# Side-chain substitutions in a nanobody against a Rhodospirillales solute-binding protein

The target was a family 3 solute-binding protein from Rhodospirillales, or possibly one domain of it.

Target sequence: MIKTLFCGWLFCFLTLGNVSALEFYTEDFPPYNYMEGKELKGIGPNIIRELSKEVGEEPKITVLPWARAYKYAQEIPEVGIFSIVRTPKREDVFHWVGPLYTVRIGLYAEKANKHLYQGTNEENLDQARKVGNIAVQLGGAGEELLTTLRFQNLNKIVNVNKAMFLLLKGRYDLLETSDAYMSYMAKEEGISVDVVSEIALIGQYDMYLAFSKSTPLEVVQKWQDALDRLRQRQSVGNPS

Its site comprised a strand running from Leu201 through Asp206, helical surfaces bearing Pro88, Asp126, Arg129 and Leu149, and adjoining loop residues such as Arg150. The binder was a 112-residue nanobody, numbered sequentially along its chain rather than by an antibody scheme.

Starting design: EVQLVESGGGLVQAGGSLRLSCVASGIFSYNYALAWYRQPPGNERDWVATIAGVASAYADSVKGRFTVSRDNAKNTLYLQMNSLEPEDTATYYCWDIYRKIWGQGTLVTVSS

Predicted starting complex, target first:
Amino acid sequence: MIKTLFCGWLFCFLTLGNVSALEFYTEDFPPYNYMEGKELKGIGPNIIRELSKEVGEEPKITVLPWARAYKYAQEIPEVGIFSIVRTPKREDVFHWVGPLYTVRIGLYAEKANKHLYQGTNEENLDQARKVGNIAVQLGGAGEELLTTLRFQNLNKIVNVNKAMFLLLKGRYDLLETSDAYMSYMAKEEGISVDVVSEIALIGQYDMYLAFSKSTPLEVVQKWQDALDRLRQRQSVGNPS
Amino acid sequence: EVQLVESGGGLVQAGGSLRLSCVASGIFSYNYALAWYRQPPGNERDWVATIAGVASAYADSVKGRFTVSRDNAKNTLYLQMNSLEPEDTATYYCWDIYRKIWGQGTLVTVSS
Repeated sequence: MIKTLFCGWLFCFLTLGNVSALEFYTEDFPPYNYMEGKELKGIGPNIIRELSKEVGEEPKITVLPWARAYKYAQEIPEVGIFSIVRTPKREDVFHWVGPLYTVRIGLYAEKANKHLYQGTNEENLDQARKVGNIAVQLGGAGEELLTTLRFQNLNKIVNVNKAMFLLLKGRYDLLETSDAYMSYMAKEEGISVDVVSEIALIGQYDMYLAFSKSTPLEVVQKWQDALDRLRQRQSVGNPS
Repeated sequence: EVQLVESGGGLVQAGGSLRLSCVASGIFSYNYALAWYRQPPGNERDWVATIAGVASAYADSVKGRFTVSRDNAKNTLYLQMNSLEPEDTATYYCWDIYRKIWGQGTLVTVSS
């Protein structure tokens, strides 16, 4: 009595959908997008994975220096970049899905200098215009925003991951960044976040997913619809 | 088509107050930079105030008297003008810095 071995997945091969890998680029910017060992963590990658599942795609996410990620997203057909600020200068460069999440941004001083900023938010901004320098990310939306707000004392930095250390060393008088970044870097260095103080609130950045311009609009809409469904589930009070 | 609509202008006596509104179509983000300009009769447009997020900047001539604010849920920019002076008489425009779009303007006249 010979048992014919059925390949148990033979009927599953007809149901194995064509899993296509969409490529996504982002930068290292903890805690929003960051590597912890070999694991990519943060709200950015988490949302991309959830949207990819919703649309039936497998994501391939590559962390690159911002300039390279931005260049690849412009030049490579049918790829995405995420955790990107949507600005008028970028509006016609990409197709947009979002916003994915929001980053709250302020100006930070070392604690020893907090006494210089004891007024209203506007009075503290006026004081900040008079300091020697304010660190901002080179080519970031914060540089453009603060220039529009009549700041003339901006110092542009490439490596934001060292920004807290340089602030504490007195290289900068102020740092433009998020409260989440300051808390993350304080934890990574084993110091209290209380060594710095937010002295003024600037606003927030809405972070997007952007597809290369060659991406079919039907694909872009499919991802936006997935985001809208995800938001509806969260806003209708999915059980906590 | 112009997508910025100002309102709230009018005649007011010196020392009075007015609140101007600018309703914008499209998506507002907290960082989206909007500004107020004014054009006194027979003169060029002068910058008055800028807002991006909760941060603002003011011309020296209005600092302490004018406050710019916005309500993103209503896509509306405000200019609260207090302690008005005859020199504040102008047509006030809102300006979308990124799209480079002007509103149609609203006239403020401050009588002595």

All structures and binding outcomes were computed, and none was measured. Initially, the binder's CDR1 lay against target Gln204 and Tyr205, its CDR2 against Leu149 and the strand, and its CDR3 against Pro88. Each design was made from, and compared with, the best so far, termed the incumbent.

## 1. Serine 56 to threonine

Changing serine 56 to threonine in CDR2 was predicted to leave binding about the same. Both residues hydrogen-bonded to target Arg129 through their backbone, which may explain why the added methyl group mattered little. The starting design remained the incumbent.

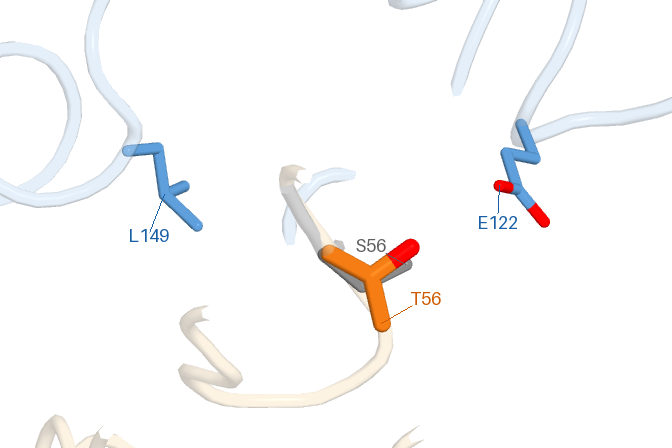
Serine 56 to threonine near target Glu122 and Leu149, with the old side chain gray, the new one orange and target residues blue. Throughout, dashed lines are the polar contacts of just the one model drawn; the text follows the consensus of the predictions, so the two can differ.

## 2. Tyrosine 30 to phenylalanine

With tyrosine 30 changed to phenylalanine, the modelled interaction roughly kept the incumbent's strength. Either CDR1 ring rested on target Gln204, suggesting that the hydroxyl was dispensable. The substitution was not retained.

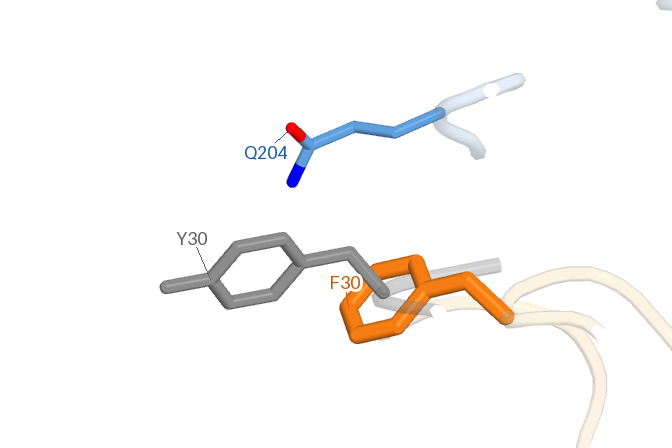
Tyrosine 30 to phenylalanine beside target Gln204.

## 3. Serine 29 to isoleucine

For serine 29 to isoleucine, predicted affinity was severely compromised. The CDR1 serine had only grazed target Asp206, and the variant could not be placed reliably on the target. A bulky hydrophobic group may suit this spot near a carboxylate poorly. Serine was kept.

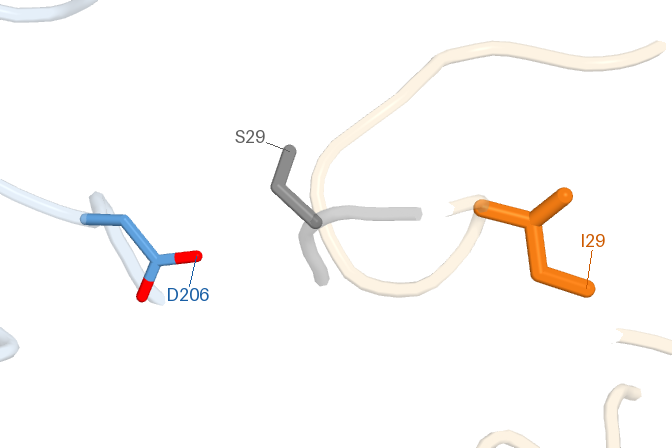
Serine 29 to isoleucine near target Asp206, with the variant laid onto the earlier design's pose.

## 4. Tyrosine 98 to tryptophan

The design changing tyrosine 98 to tryptophan lost to the incumbent on predicted affinity. The CDR3 tyrosine had leaned on target Pro88, whereas tryptophan yielded no dependable binding geometry. Its larger, rigid ring may have been hard to accommodate, and it was discarded.

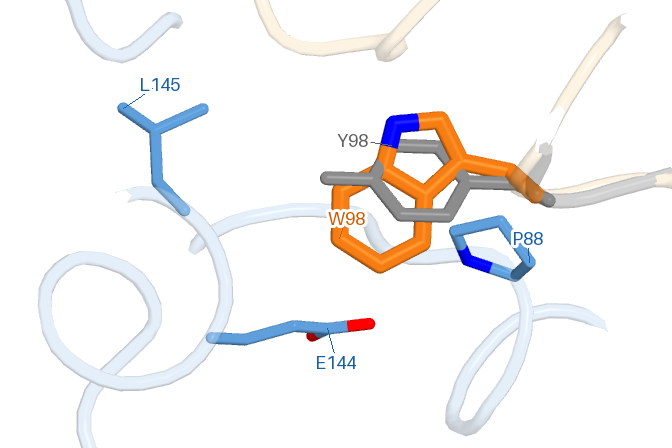
Tyrosine 98 to tryptophan near target Pro88, Glu144 and Leu145, superposed on the earlier design's pose.

## 5. Isoleucine 27 to valine

Replacing isoleucine 27 with valine was expected to leave an essentially unchanged binder. Neither residue at this CDR1 position touched the target consistently, so shortening the side chain probably cost little. The incumbent stood.

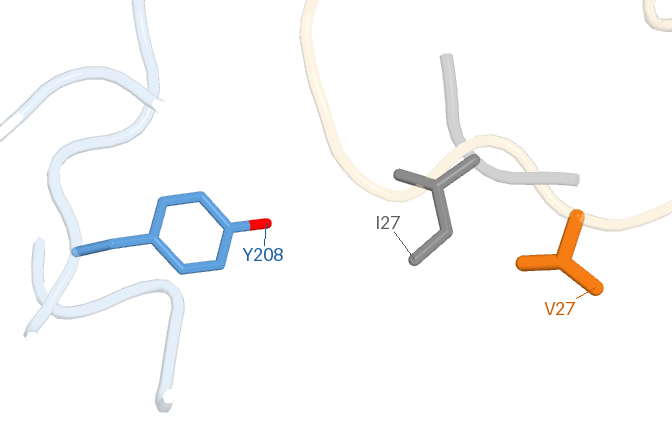
Isoleucine 27 to valine, shown with target Tyr208.

## 6. Threonine 50 to tryptophan

Changing threonine 50 to tryptophan greatly weakened the modelled interaction. The CDR2 threonine had brushed target Thr148 and Leu149, while the variant's placement was uncertain. Such light contact apparently did not mean there was room for an indole ring. Threonine was kept.

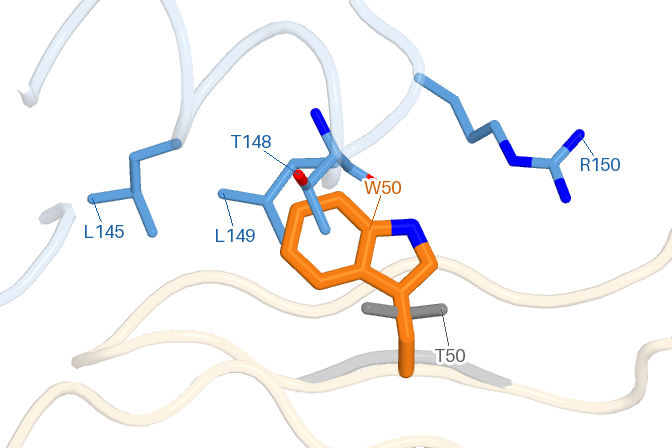
Threonine 50 to tryptophan near target Leu145, Thr148, Leu149 and Arg150, overlaid on the earlier design's pose.

## 7. Valine 54 to tyrosine

For valine 54 to tyrosine, predicted affinity improved. The CDR2 valine had packed against target Leu201 and Ile202, with a backbone-to-backbone hydrogen bond to Ile202. Tyrosine preserved these contacts, extended the packing to Gly203 and Gln204, and added a hydrogen bond to Gln204 and a backbone hydrogen bond to Asn121. Its longer reach along the target strand plausibly helped. This design became the incumbent.

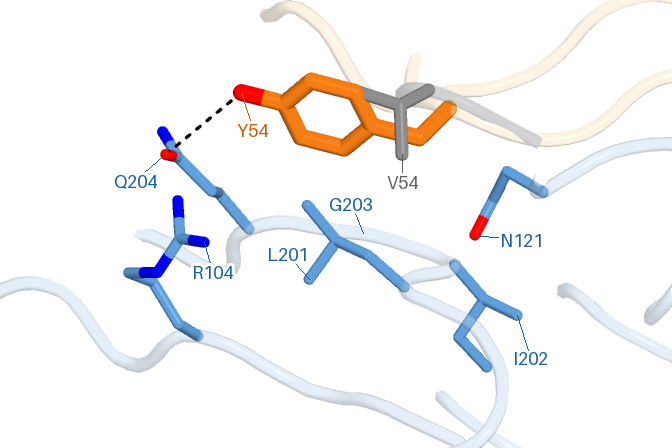
Valine 54 to tyrosine among target Arg104, Asn121 and Leu201 to Gln204.

## 8. Serine 56 to threonine and alanine 57 to aspartate

The design combining serine 56 to threonine with alanine 57 to aspartate lost heavily on predicted affinity. In CDR2, Asp57 traded alanine's packing on target Leu149 for salt bridges with Arg129 and Arg150, while Thr56 lacked serine's backbone hydrogen bond to Arg129. The charge pairing evidently did not compensate, although this design could not separate the two effects. Neither substitution was kept.

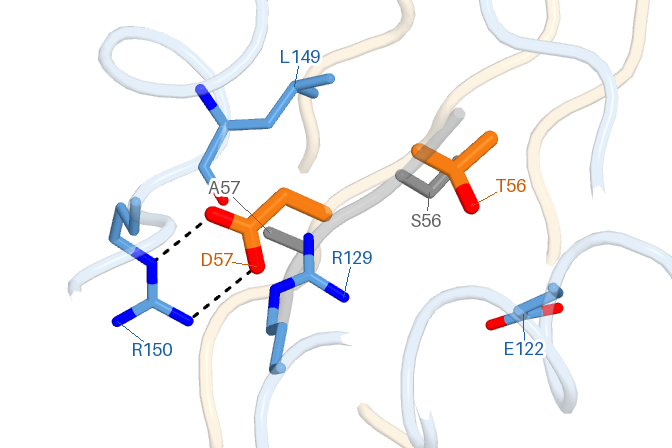
Serine 56 to threonine and alanine 57 to aspartate near target Glu122, Arg129, Leu149 and Arg150.

## 9. Tyrosine 32 to lysine and tyrosine 54 to valine

Changing tyrosine 32 to lysine and tyrosine 54 to valine was predicted to give a much poorer binder. In CDR1, Tyr32 had rested on target Pro88, but lysine found no stable partner. Val54 gave up contacts including those with target Asn121, Gly203 and Gln204, and binder Asn31 also lost its hold on Gln204. Undoing the gain of design 7 probably contributed, while the lysine's share was unresolved. Both tyrosines stayed.

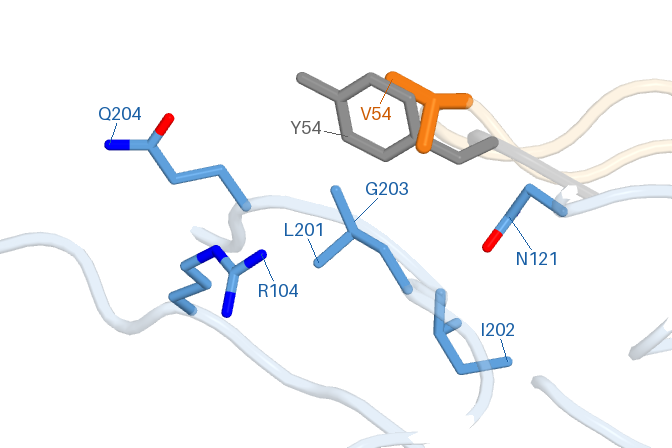
Tyrosine 54 to valine among target Arg104, Asn121 and Leu201 to Gln204.

## 10. Alanine 57 to aspartate

With alanine 57 to aspartate alone, the modelled interaction lost considerable strength. Aspartate retained alanine's contact with target Leu149 and formed salt bridges with Arg129 and Arg150, while binder Asn31 stopped packing on target Gln204. The contacts did not readily explain so large a loss. Stripping water from a carboxylate beside a leucine may have cost more than the salt bridges returned. Alanine was kept.

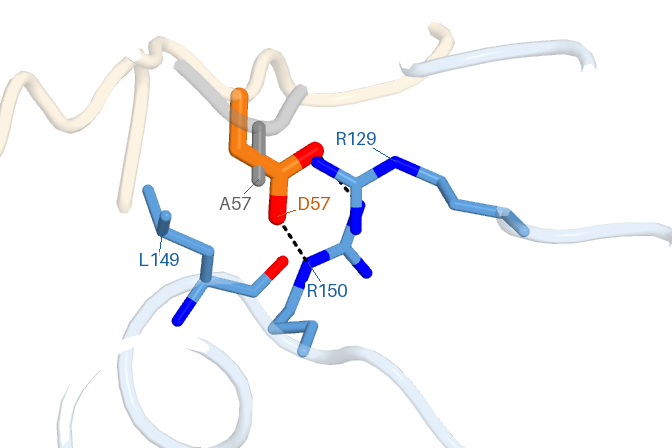
Alanine 57 to aspartate beside target Arg129, Leu149 and Arg150.

## 11. Serine 56 to asparagine and tyrosine 98 to valine

For serine 56 to asparagine with tyrosine 98 to valine, predicted affinity was compromised. Asn56 preserved the backbone hydrogen bond to target Arg129, but Val98 no longer reached Pro88 consistently. The shortened CDR3 side chain was the likelier cause, though it was not tested alone. The incumbent was unchanged.

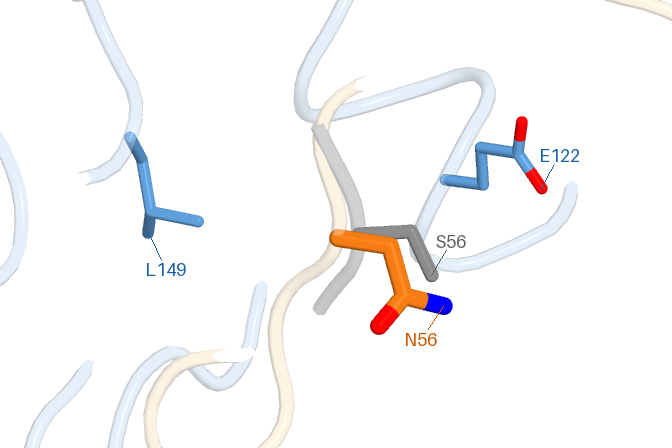
Serine 56 to asparagine near target Glu122 and Leu149.

## 12. Alanine 52 to leucine

The design changing alanine 52 to leucine roughly tied with the incumbent on predicted affinity. The CDR2 alanine had touched target Leu149, and leucine also reached Leu145. However, binder Tyr54 lost its hydrogen bond to target Gln204, possibly offsetting the added hydrophobic contact. Leucine was not adopted.

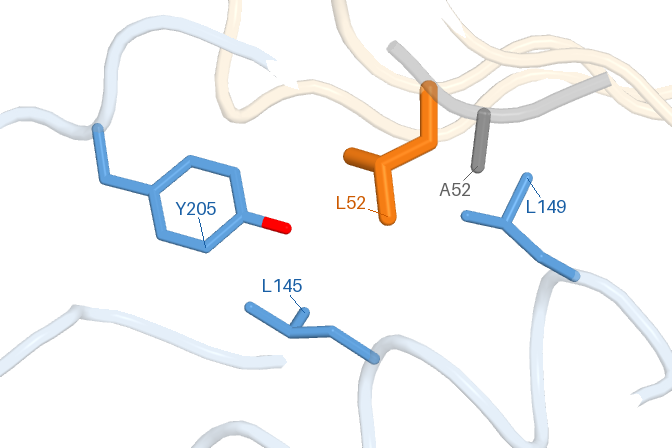
Alanine 52 to leucine near target Leu145, Leu149 and Tyr205.

## 13. Alanine 52 to isoleucine and tyrosine 54 to glutamate

Changing alanine 52 to isoleucine and tyrosine 54 to glutamate was predicted to give a better binder. Ile52 extended alanine's contact with target Leu149 to Leu145 and Thr148, a largely nonpolar helical patch suited to a branched side chain. Glu54 lost tyrosine's contacts with Gln204 and its packing on Ile202, but kept the backbone hydrogen bonds to Asn121 and Ile202 and the packing on Leu201 and Gly203. Binder Ala55 gained its own backbone bond to target Ile202. Neither substitution could be credited alone, and both entered the new incumbent.

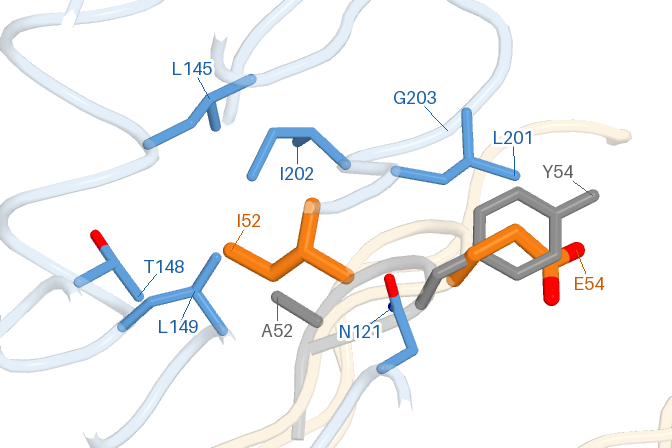
Alanine 52 to isoleucine and tyrosine 54 to glutamate among target Asn121, Leu145, Thr148, Leu149 and Leu201 to Gly203.

## 14. Isoleucine 52 to alanine and serine 56 to threonine

Changing isoleucine 52 to alanine and serine 56 to threonine sharply weakened the modelled interaction. Ala52 kept target Leu149 but released Leu145 and Thr148, and CDR3 lost some packing on Arg86 and Pro88. Thr56 maintained the backbone bond to Arg129. Because threonine had been neutral in design 1, losing isoleucine was the more probable cause, although the background differed. Both substitutions were discarded.

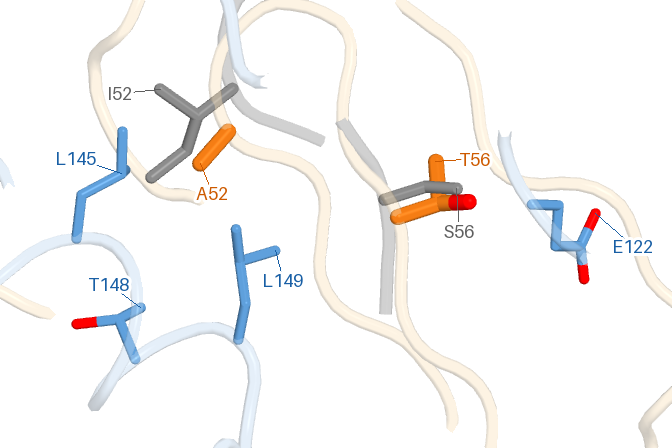
Isoleucine 52 to alanine and serine 56 to threonine near target Glu122, Leu145, Thr148 and Leu149.

## 15. Tyrosine 98 to methionine

For tyrosine 98 to methionine, predicted affinity improved. In the incumbent, tyrosine had packed on target Arg86, Thr87 and Pro88 and hydrogen-bonded to the Arg86 backbone. Methionine relinquished Arg86, kept Thr87 and Pro88, and reached Glu91, while binder Asn31 regained packing on target Tyr205. A long, flexible side chain may follow this surface better than a rigid ring or a short valine. This design became the incumbent.

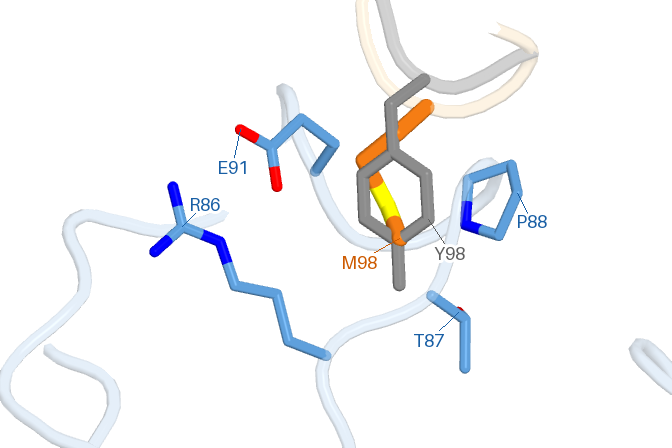
Tyrosine 98 to methionine beside target Arg86, Thr87, Pro88 and Glu91.

## 16. Alanine 57 to aspartate

In this background, the design changing alanine 57 to aspartate lost on predicted affinity. Aspartate kept alanine's packing on target Leu149 and Arg150 and again formed salt bridges with Arg129 and Arg150. However, binder Ala55 lost contact with Leu149, and binder Lys63 lay close to the like-charged target Arg129. These changes may have added to the cost of shielding a carboxylate from water. Alanine was retained.

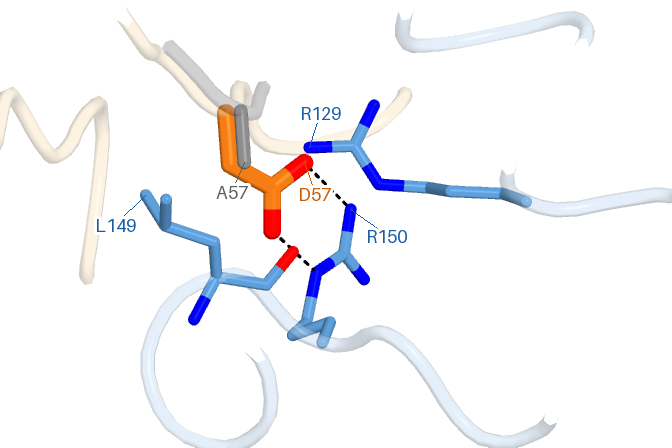
Alanine 57 to aspartate with target Arg129, Leu149 and Arg150.

## The best design and the target's preferences

Design 15 was the best overall, carrying alanine 52 to isoleucine, valine 54 to glutamate and tyrosine 98 to methionine. Its interface was modelled with confidence, and it was predicted to bind far better than the starting design.

Final sequence: EVQLVESGGGLVQAGGSLRLSCVASGIFSYNYALAWYRQPPGNERDWVATIIGEASAYADSVKGRFTVSRDNAKNTLYLQMNSLEPEDTATYYCWDIMRKIWGQGTLVTVSS

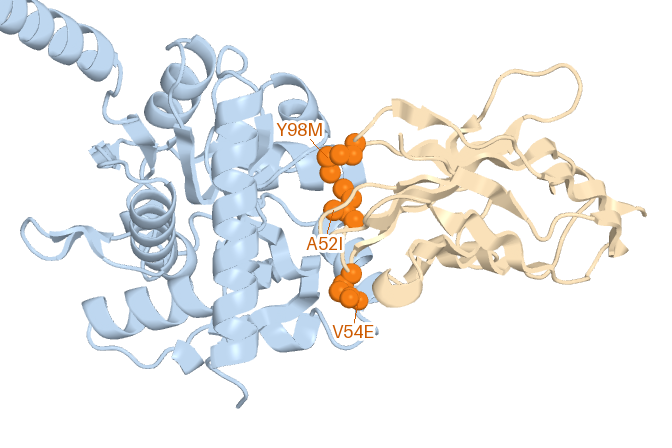
The final complex, with the target pale blue, the binder pale orange and side chains that differ from the start as orange spheres.

The predictions favored an interface centered on CDR2. Binder position 52 appeared to suit isoleucine against target Leu145, Thr148 and Leu149, at least alongside Glu54, whereas leucine alongside Tyr54 brought no gain. Position 54 did well with a longer residue, tyrosine or glutamate, lying along the target strand with backbone bonds to Asn121 and Ile202. In CDR3, position 98 was best served by flexible methionine over target Pro88. Supporting contacts, not varied here, included binder Asn31 with target Arg86, Tyr205 and Asp206, and salt bridges from binder Lys63 to target Asp126 and binder Lys100 to target Asp92.

Conservative substitutions at binder positions 27, 30 and 56 offered no predicted benefit. The predictions argued against bulky replacements for Ser29 and Thr50, and against tryptophan, and probably valine, at position 98. Most consistently, they favored small, uncharged alanine at position 57, where aspartate fared worse in every background despite pairing with the target's arginines.